# Reading the interface of a minibinder for a DUF806 protein

The target is a DUF806 family protein from Lactobacillaceae, possibly just one domain of it: MVILIKLPVTQVYEIIKANKSSWIDGLYPENIPNIVDKSGSKTLVLITSVSEPLSGYKNDTFSEISASIQVQIFFSKTISINVLDAQLELMNLLDANGWIIATRYPNVVDPDTEQVTATFSVFKKIKIKRGN

The starting design is a 94-residue minibinder: SKKERKAFLEQLKELIINDMKYGRKLSDFMLLNLGIGKDIILELKLDNKKKEFEASLKFKGDSKDKKEYKEAKKDFEELFRDLRKAYREILKEQ

Co-folded model of the target and the binder:
Amino acid sequence: MVILIKLPVTQVYEIIKANKSSWIDGLYPENIPNIVDKSGSKTLVLITSVSEPLSGYKNDTFSEISASIQVQIFFSKTISINVLDAQLELMNLLDANGWIIATRYPNVVDPDTEQVTATFSVFKKIKIKRGN
Amino acid sequence: SKKERKAFLEQLKELIINDMKYGRKLSDFMLLNLGIGKDIILELKLDNKKKEFEASLKFKGDSKDKKEYKEAKKDFEELFRDLRKAYREILKEQ
């Protein structure tokens, strides 16, 4: 059996995609394409790689990588579910799959459209080990 | 050790190459920020529309002056050349 280890953004994307709840209208790694309607009619989730923090987390030698991934939820203006519950659903899902919840940011409300954006980040160390 | 570093970079290369193929289906580009070792951050950006590959190392604080970092940089530059070649080959298969 061949085990394929995937890069961090792809891991997060696949975890969310495999368990995608009906309230997510679109799920995008890296960027949301220009053709996608961003007017606030749809709930979109964006997964991006972010810079590692300077502090604390040290990888052993050249045997592991670490990555921080940001998840942003751009809620539709017509969202019918609780915003916090939706965010907790994704945070709990990633936590159950080995991602440490690093930071939850305050929600941002667009002053013109009243569209809500929720943002959190997750962190993981991934061991890259050669077998003999 | 240098042997362990080279083995690590070969596995990392394989992971990135496999994800290049998958990522082209999902996005117009791939962004990667990976912590490696104590003080190294590897950054990659692939732009599938412009067919461009960018790669760089960043380091935290004074680590850029360490002998180990300077030696590892040569191995990372070889990795970047191999990745750029693989990316161009993947693009030709379109």

The binder's first helix runs across a site that includes target F62, I128, L7 and Y13, while its first strand makes backbone hydrogen bonds to target S49 and S66. Residues below belong to the binder unless marked as the target's.

All structures and binding outcomes here come from computation, not measurement. Each variant is built on and compared with the working design, the best so far, which stays in place unless a variant is kept.

## Variant 1

What happens with S27→Y in a loop and I40→M in the second strand?

Prediction: Binding is greatly reduced, and the model cannot place the binder reliably. S27 hydrogen-bonds to target N31 and the backbone of target P29, a tight spot that a tyrosine ring may not fit. The change to I40, which rests on target F62, could also contribute.

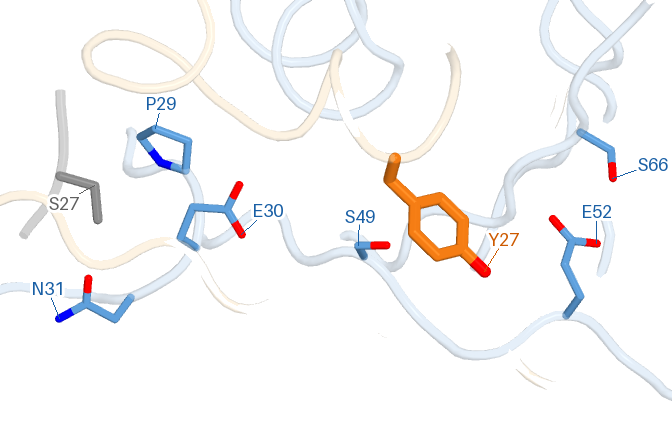
S27→Y on the earlier pose near target P29, E30 and N31, with the old side chain gray, the new one orange and target residues blue. Dashes in these pictures mark polar contacts in a single prediction; the description keeps to bonds found in a majority of the models.

## Variant 2

How does the binder respond to A7→E in the first helix and L31→R in the first strand?

Prediction: It binds better, and both substitutions are kept. L31 offers target E30 only a backbone hydrogen bond, whereas arginine adds a salt bridge. That charge pairing plausibly outweighs the contact with target R130 that position 7 gives up.

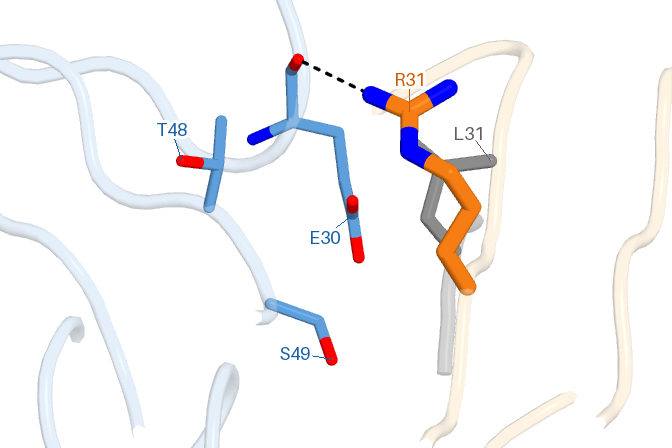
L31→R beside target E30, T48 and S49.

## Variant 3

What follows from F29→I in the first strand and E43→R in the second?

Prediction: Binding improves, and this becomes the working design. E43 has no steady partner, but arginine forms a salt bridge with target E52 and a hydrogen bond to the backbone of target S51. This seems the likelier source of the gain, since I29 only grazes target N31, where phenylalanine packs.

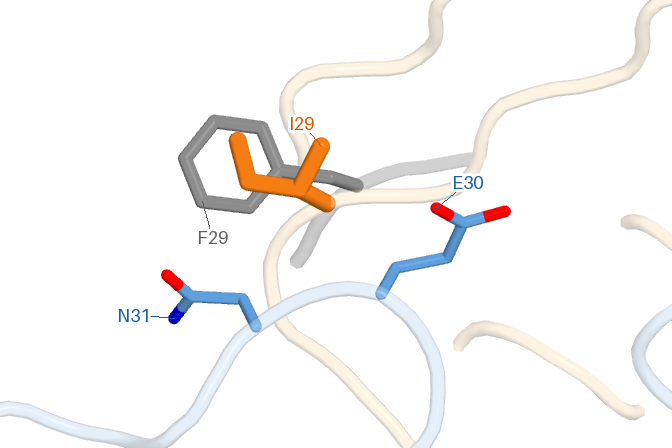
F29→I beside target E30 and N31.

## Variant 4

What is the effect of F8→W in the first helix with L34→M in the first strand?

Prediction: The calculation strongly disfavors the pair and finds no dependable pose. F8 sits among target F62, I65 and I128, and L34 lies against target P8 and I65. Both replacements are hydrophobic, which suggests that shape matters in this patch too.

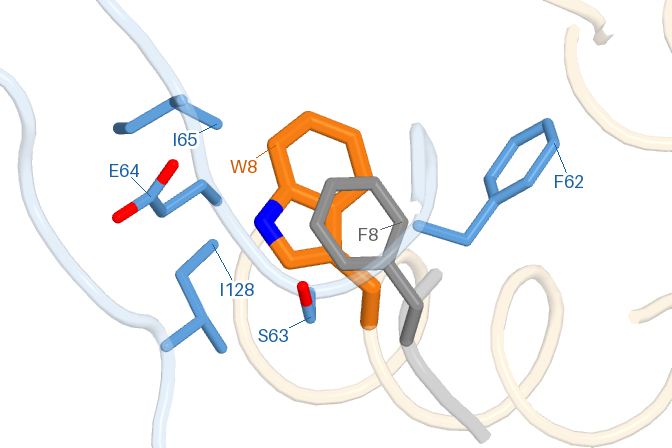
F8→W on the earlier pose, among target F62, I65 and I128.

## Variant 5

How do F8→Y and L12→K in the first helix fare with L32→M in the first strand?

Prediction: The variant falls far behind, with no reliable placement. L12 touches target I128 next to F8, and L32 touches target L7. Bringing a hydroxyl and a charge into these oily surroundings is probably costly, though no single substitution can be blamed.

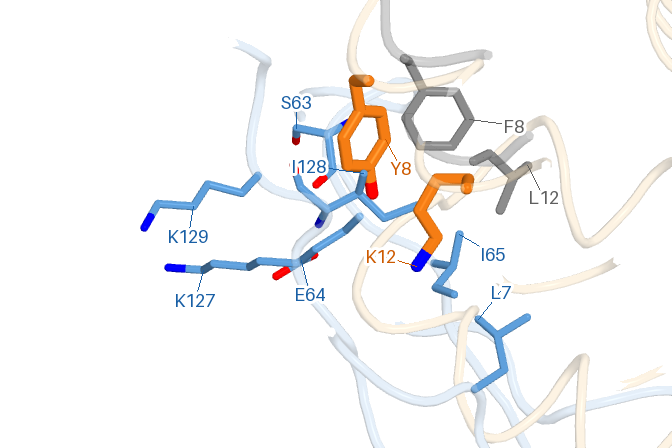
F8→Y and L12→K on the earlier pose, near target L7, I65 and I128.

## Variant 6

What do L15→F and N18→Q do along the first helix?

Prediction: Binding is essentially unchanged, so neither is kept. Leucine contacts target L4, I5, L7 and I128, while phenylalanine retains only I5 and I128. Position 18 loses a faint contact with target L4. Extra bulk appears to buy nothing here.

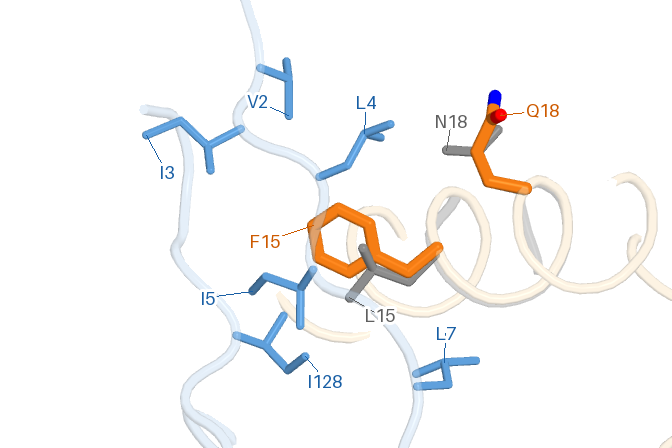
L15→F and N18→Q near target L4, I5, L7 and I128.

## Variant 7

What comes of Q11→E and L26→I in the first helix, with K58→N in the third strand?

Prediction: The design binds much worse. Q11 hydrogen-bonds to the backbone of target K129 and R130, and glutamate, lacking the amide donor, loses those bonds. Both K58 and R43 lose their salt bridges to target E52. I26 still packs against target Y13 and P29, so the polar losses are the likelier cause.

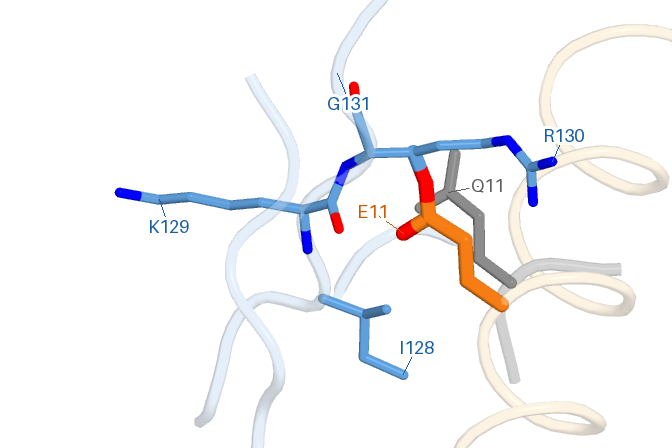
Q11→E beside target I128, K129 and R130.

## Variant 8

How does helix substitution N18→Q combine with I29→H and G37→D in the first strand?

Prediction: The variant comes out ahead, and all three are carried forward. H29 packs against target N31 and D37 against target T61, where the old residues scarcely reach. Q18, like asparagine, just brushes target L4. Polar side chains may suit these polar neighbors, although contacts lost elsewhere leave the explanation incomplete.

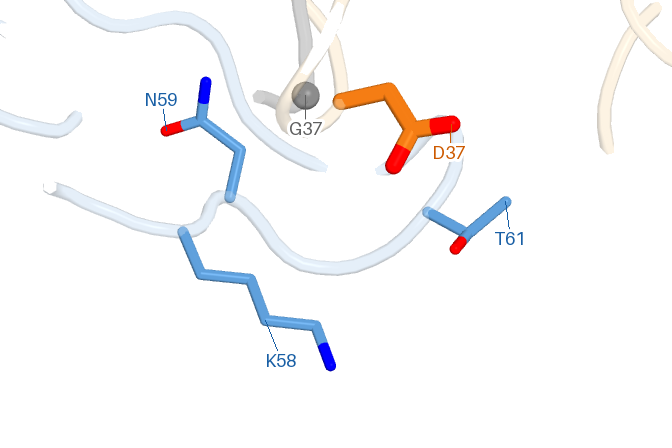
G37→D near target K58, N59 and T61.

## Variant 9

What happens when L15→N and G23→R in the first helix accompany D39→N in a loop?

Prediction: Binding is improved, giving a new working design. N15 trades leucine's packing on target I5 and L7 for hydrogen bonds to the backbone of target I3 and I5. Unlike glycine, R23 reaches target V9 and forms a salt bridge with target E30. Position 39 has no steady contact either way, and E7 now pairs with target R130. Any of the new polar links could contribute.

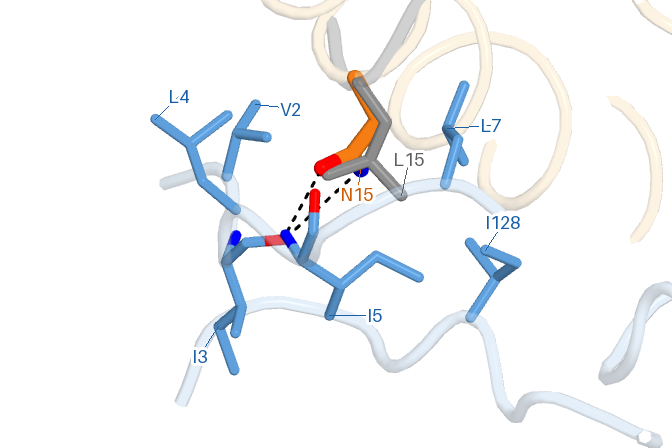
L15→N beside target I3, L4, I5 and L7.

## Variant 10

How do R5→D and E7→R in the first helix, plus M30→R in the first strand, affect binding?

Prediction: Binding becomes far less likely, and no trustworthy pose emerges. Aspartate is probably too short to cover target F62 as R5 does, and R7 would face target R130 with a like charge in place of a salt bridge. M30 only skims target E30, so arginine's effect there is unclear.

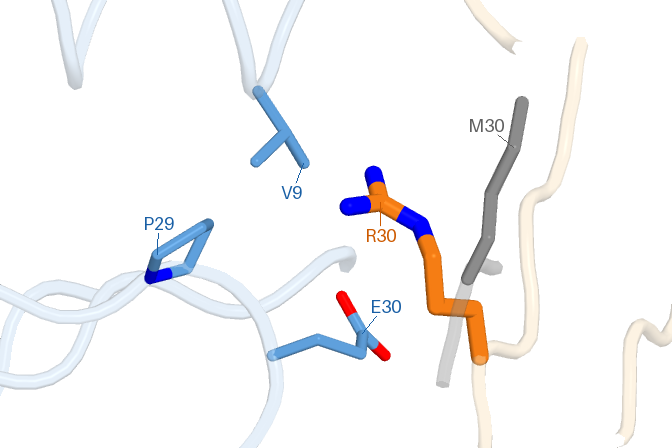
M30→R on the earlier pose, near target V9, P29 and E30.

## Variant 11

What results from E4→P and Y22→F in the first helix and D37→P in the first strand?

Prediction: Binding drops sharply, leaving the pose uncertain. Phenylalanine lacks the hydroxyl with which Y22 hydrogen-bonds to target E14. E4 and D37 have only marginal contacts in the working design, but proline removes a backbone donor and may distort a helix or strand.

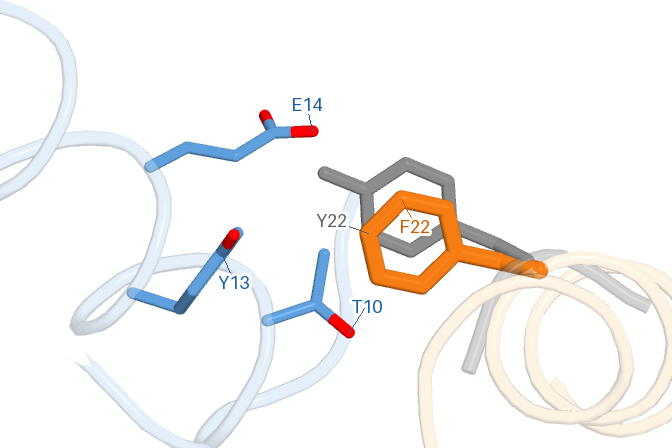
Y22→F on the earlier pose, beside target T10, Y13 and E14.

## Variant 12

How does the design fare with N33→L and G35→Y in the first strand and R43→W in the second?

Prediction: It is strongly disfavored. L33 loses asparagine's hydrogen bonds to target S49, and W43 loses arginine's links to target S51 and E52. Y35 keeps the backbone pairing with target S66 and exchanges a bond to target N59 for one to target S51, apparently too little compensation.

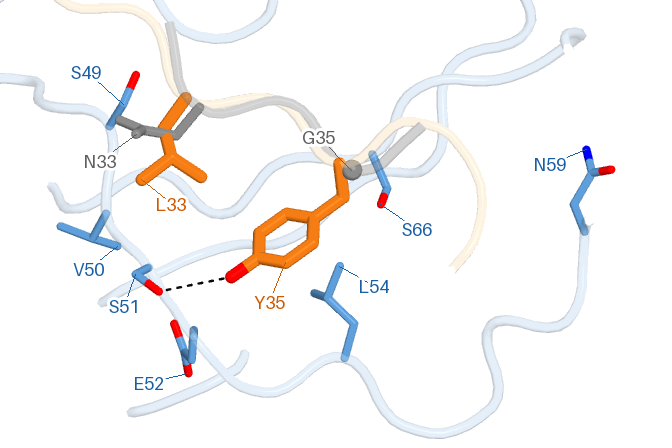
G35→Y and N33→L near target S49, S51, N59 and S66.

## Variant 13

What is the outcome of R23→Y in the first helix, with strand substitutions D37→A and R43→K?

Prediction: The variant trails by a wide margin and has no convincing pose. Tyrosine cannot replace the salt bridge from R23 to target E30. Lysine keeps the charge of R43 but may not reach both target S51 and E52. D37 has little direct contact to lose.

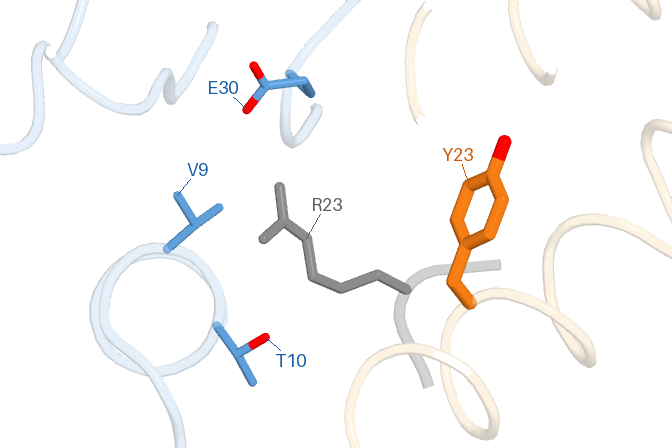
R23→Y on the earlier pose, near target V9, T10 and E30.

## Variant 14

What do R5→Y and I16→V do in the first helix?

Prediction: Binding is much reduced, and the binder shifts. Y5 lies against target I128 instead of F62, F8 also leaves target F62, and E7 parts from target R130. V16 retains isoleucine's contact with target L7, which points to position 5 without proving it responsible.

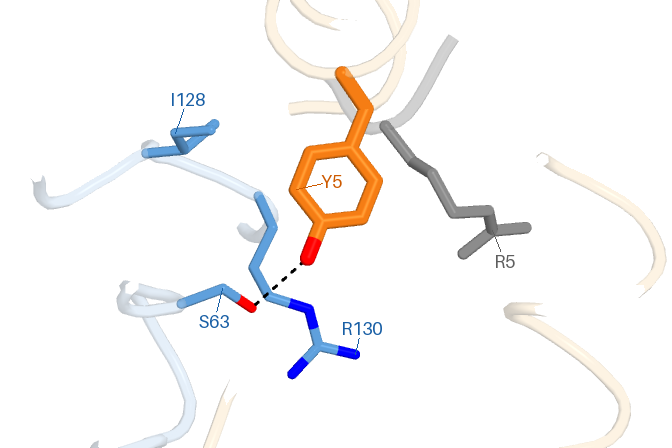
R5→Y near target S63, I128 and R130, with the old binder laid onto the new pose.

## Variant 15

What follows from R31→L in the first strand and R43→L in the second?

Prediction: The binder is far less likely to bind and cannot be positioned with confidence. Leucine cannot form the arginines' salt bridges to target E30 and E52. Together with variants 2 and 3, this suggests that these acidic spots reward positive charge.

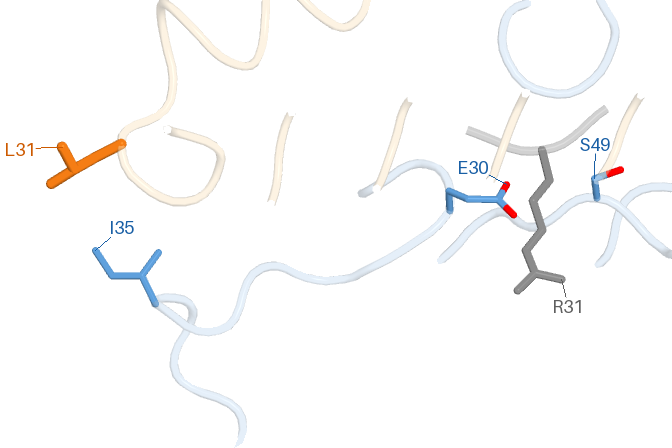
R31→L on the earlier pose, near target E30, I35 and S49.

## Variant 16

How does E7→D in the first helix combine with G35→W in the first strand?

Prediction: Binding stays about level, and the working design stands. The shorter D7 loses the salt bridge to target R130. W35 gives up the bond to target N59 but packs against target S55 and preserves backbone pairing with target S66. The changes may each be minor, or they may cancel.

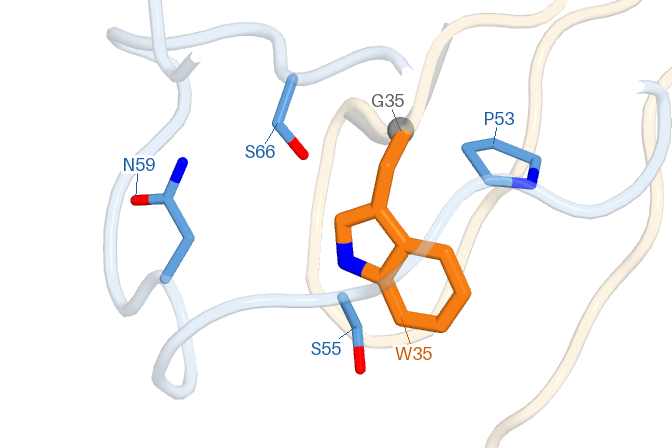
G35→W near target P53, S55, N59 and S66.

## Variant 17

What happens with N15→I in the first helix and L34→T in the first strand?

Prediction: The variant binds worse. I15 packs against target L4, I5, L7 and I128 but cannot make asparagine's hydrogen bonds to the target backbone. T34 stays on target I65 and bonds to the backbone of target S66, while leaving target P8. The new contacts apparently do not repay the lost ones.

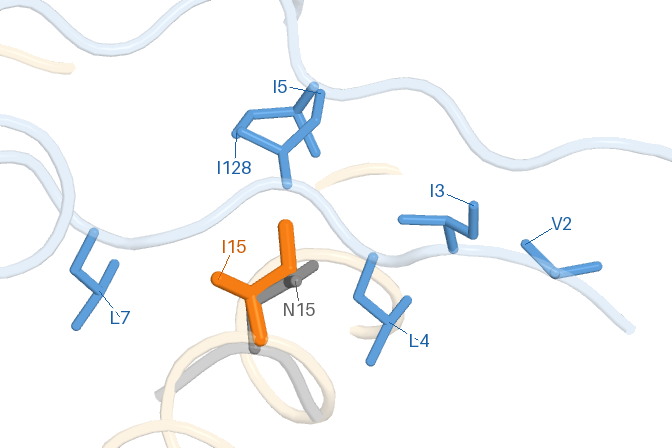
N15→I beside target I3, L4, I5 and L7.

## Variant 18

What is the effect of N15→F in the first helix with N33→F in the first strand?

Prediction: Binding is greatly reduced. F15 packs only against target I5 and loses the bonds to the target backbone. F33 keeps its backbone bond to target S49 but loses the side-chain one. Since phenylalanine roughly matches leucine at position 15 in variant 6, the cost may lie in the missing amides rather than in bulk.

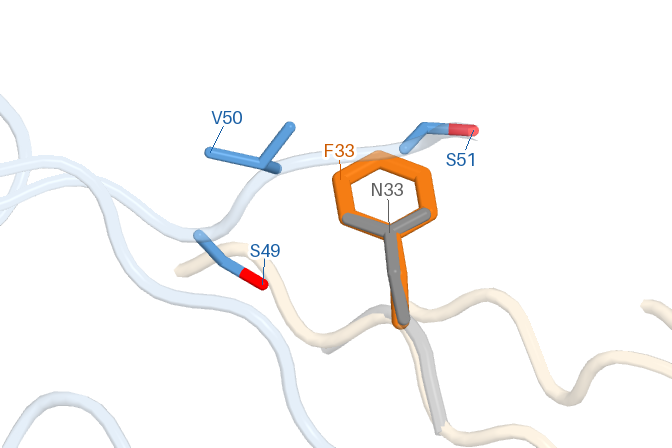
N33→F beside target S49, V50 and S51.

## Variant 19

How do L12→F and D19→Y in the first helix fare with N33→Y in the first strand?

Prediction: The calculation puts the variant far behind, with no credible pose. D19 and N33 hydrogen-bond to target T10 and S49 at distances that tyrosine probably overshoots. L12 only lightly touches target I65 and I128, and a ring there might crowd its neighbors.

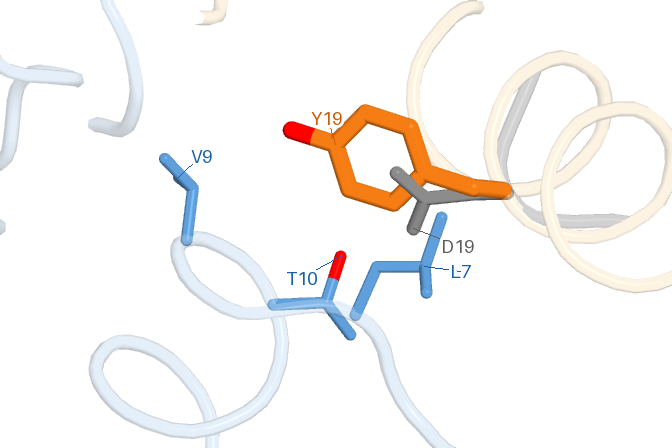
D19→Y on the earlier pose, near target L7, V9 and T10.

## What the target favors

The best design overall is variant 9, which has a confidently modelled interface and is predicted to bind far better than the start. It carries A7→E, L15→N, N18→Q, G23→R, F29→H, L31→R, G37→D, D39→N and E43→R.

Its sequence is: SKKERKEFLEQLKENIIQDMKYRRKLSDHMRLNLGIDKNIILRLKLDNKKKEFEASLKFKGDSKDKKEYKEAKKDFEELFRDLRKAYREILKEQ

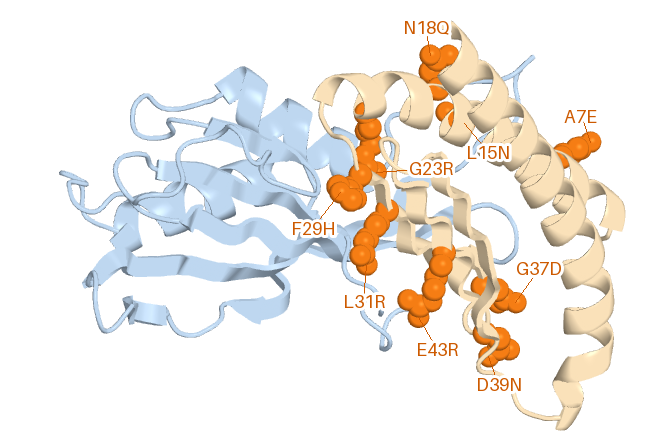
The final complex, with the target pale blue, the binder pale orange and side chains that differ from the start as orange spheres.

Every variant changes several residues, so preferences at single positions are inferences. The predictions favor a closely fitted hydrophobic center: F8 against target F62, I65 and I128, L34 against target P8 and I65, and I16 and L32 against target L7. R5 helps cover target F62.

Around that center, they favor positive charges facing the target's acids, with R23 and R31 at target E30, and R43 and K58 at target E52. They also favor well-placed hydrogen bonds: the amides of Q11 and N15 to the target's N-terminal backbone, D19 to target T10, Y22 to target E14, S27 to target P29 and N31, and N33 to target S49. Position 35 pairs with target S66 through its backbone and can accommodate tryptophan, while the salt bridge at position 7 appears dispensable.

The calculations argue against adding bulk or polarity around F8, stripping the charges that face target E30 and E52, and replacing short hydrogen-bonding side chains with hydrophobic or aromatic ones.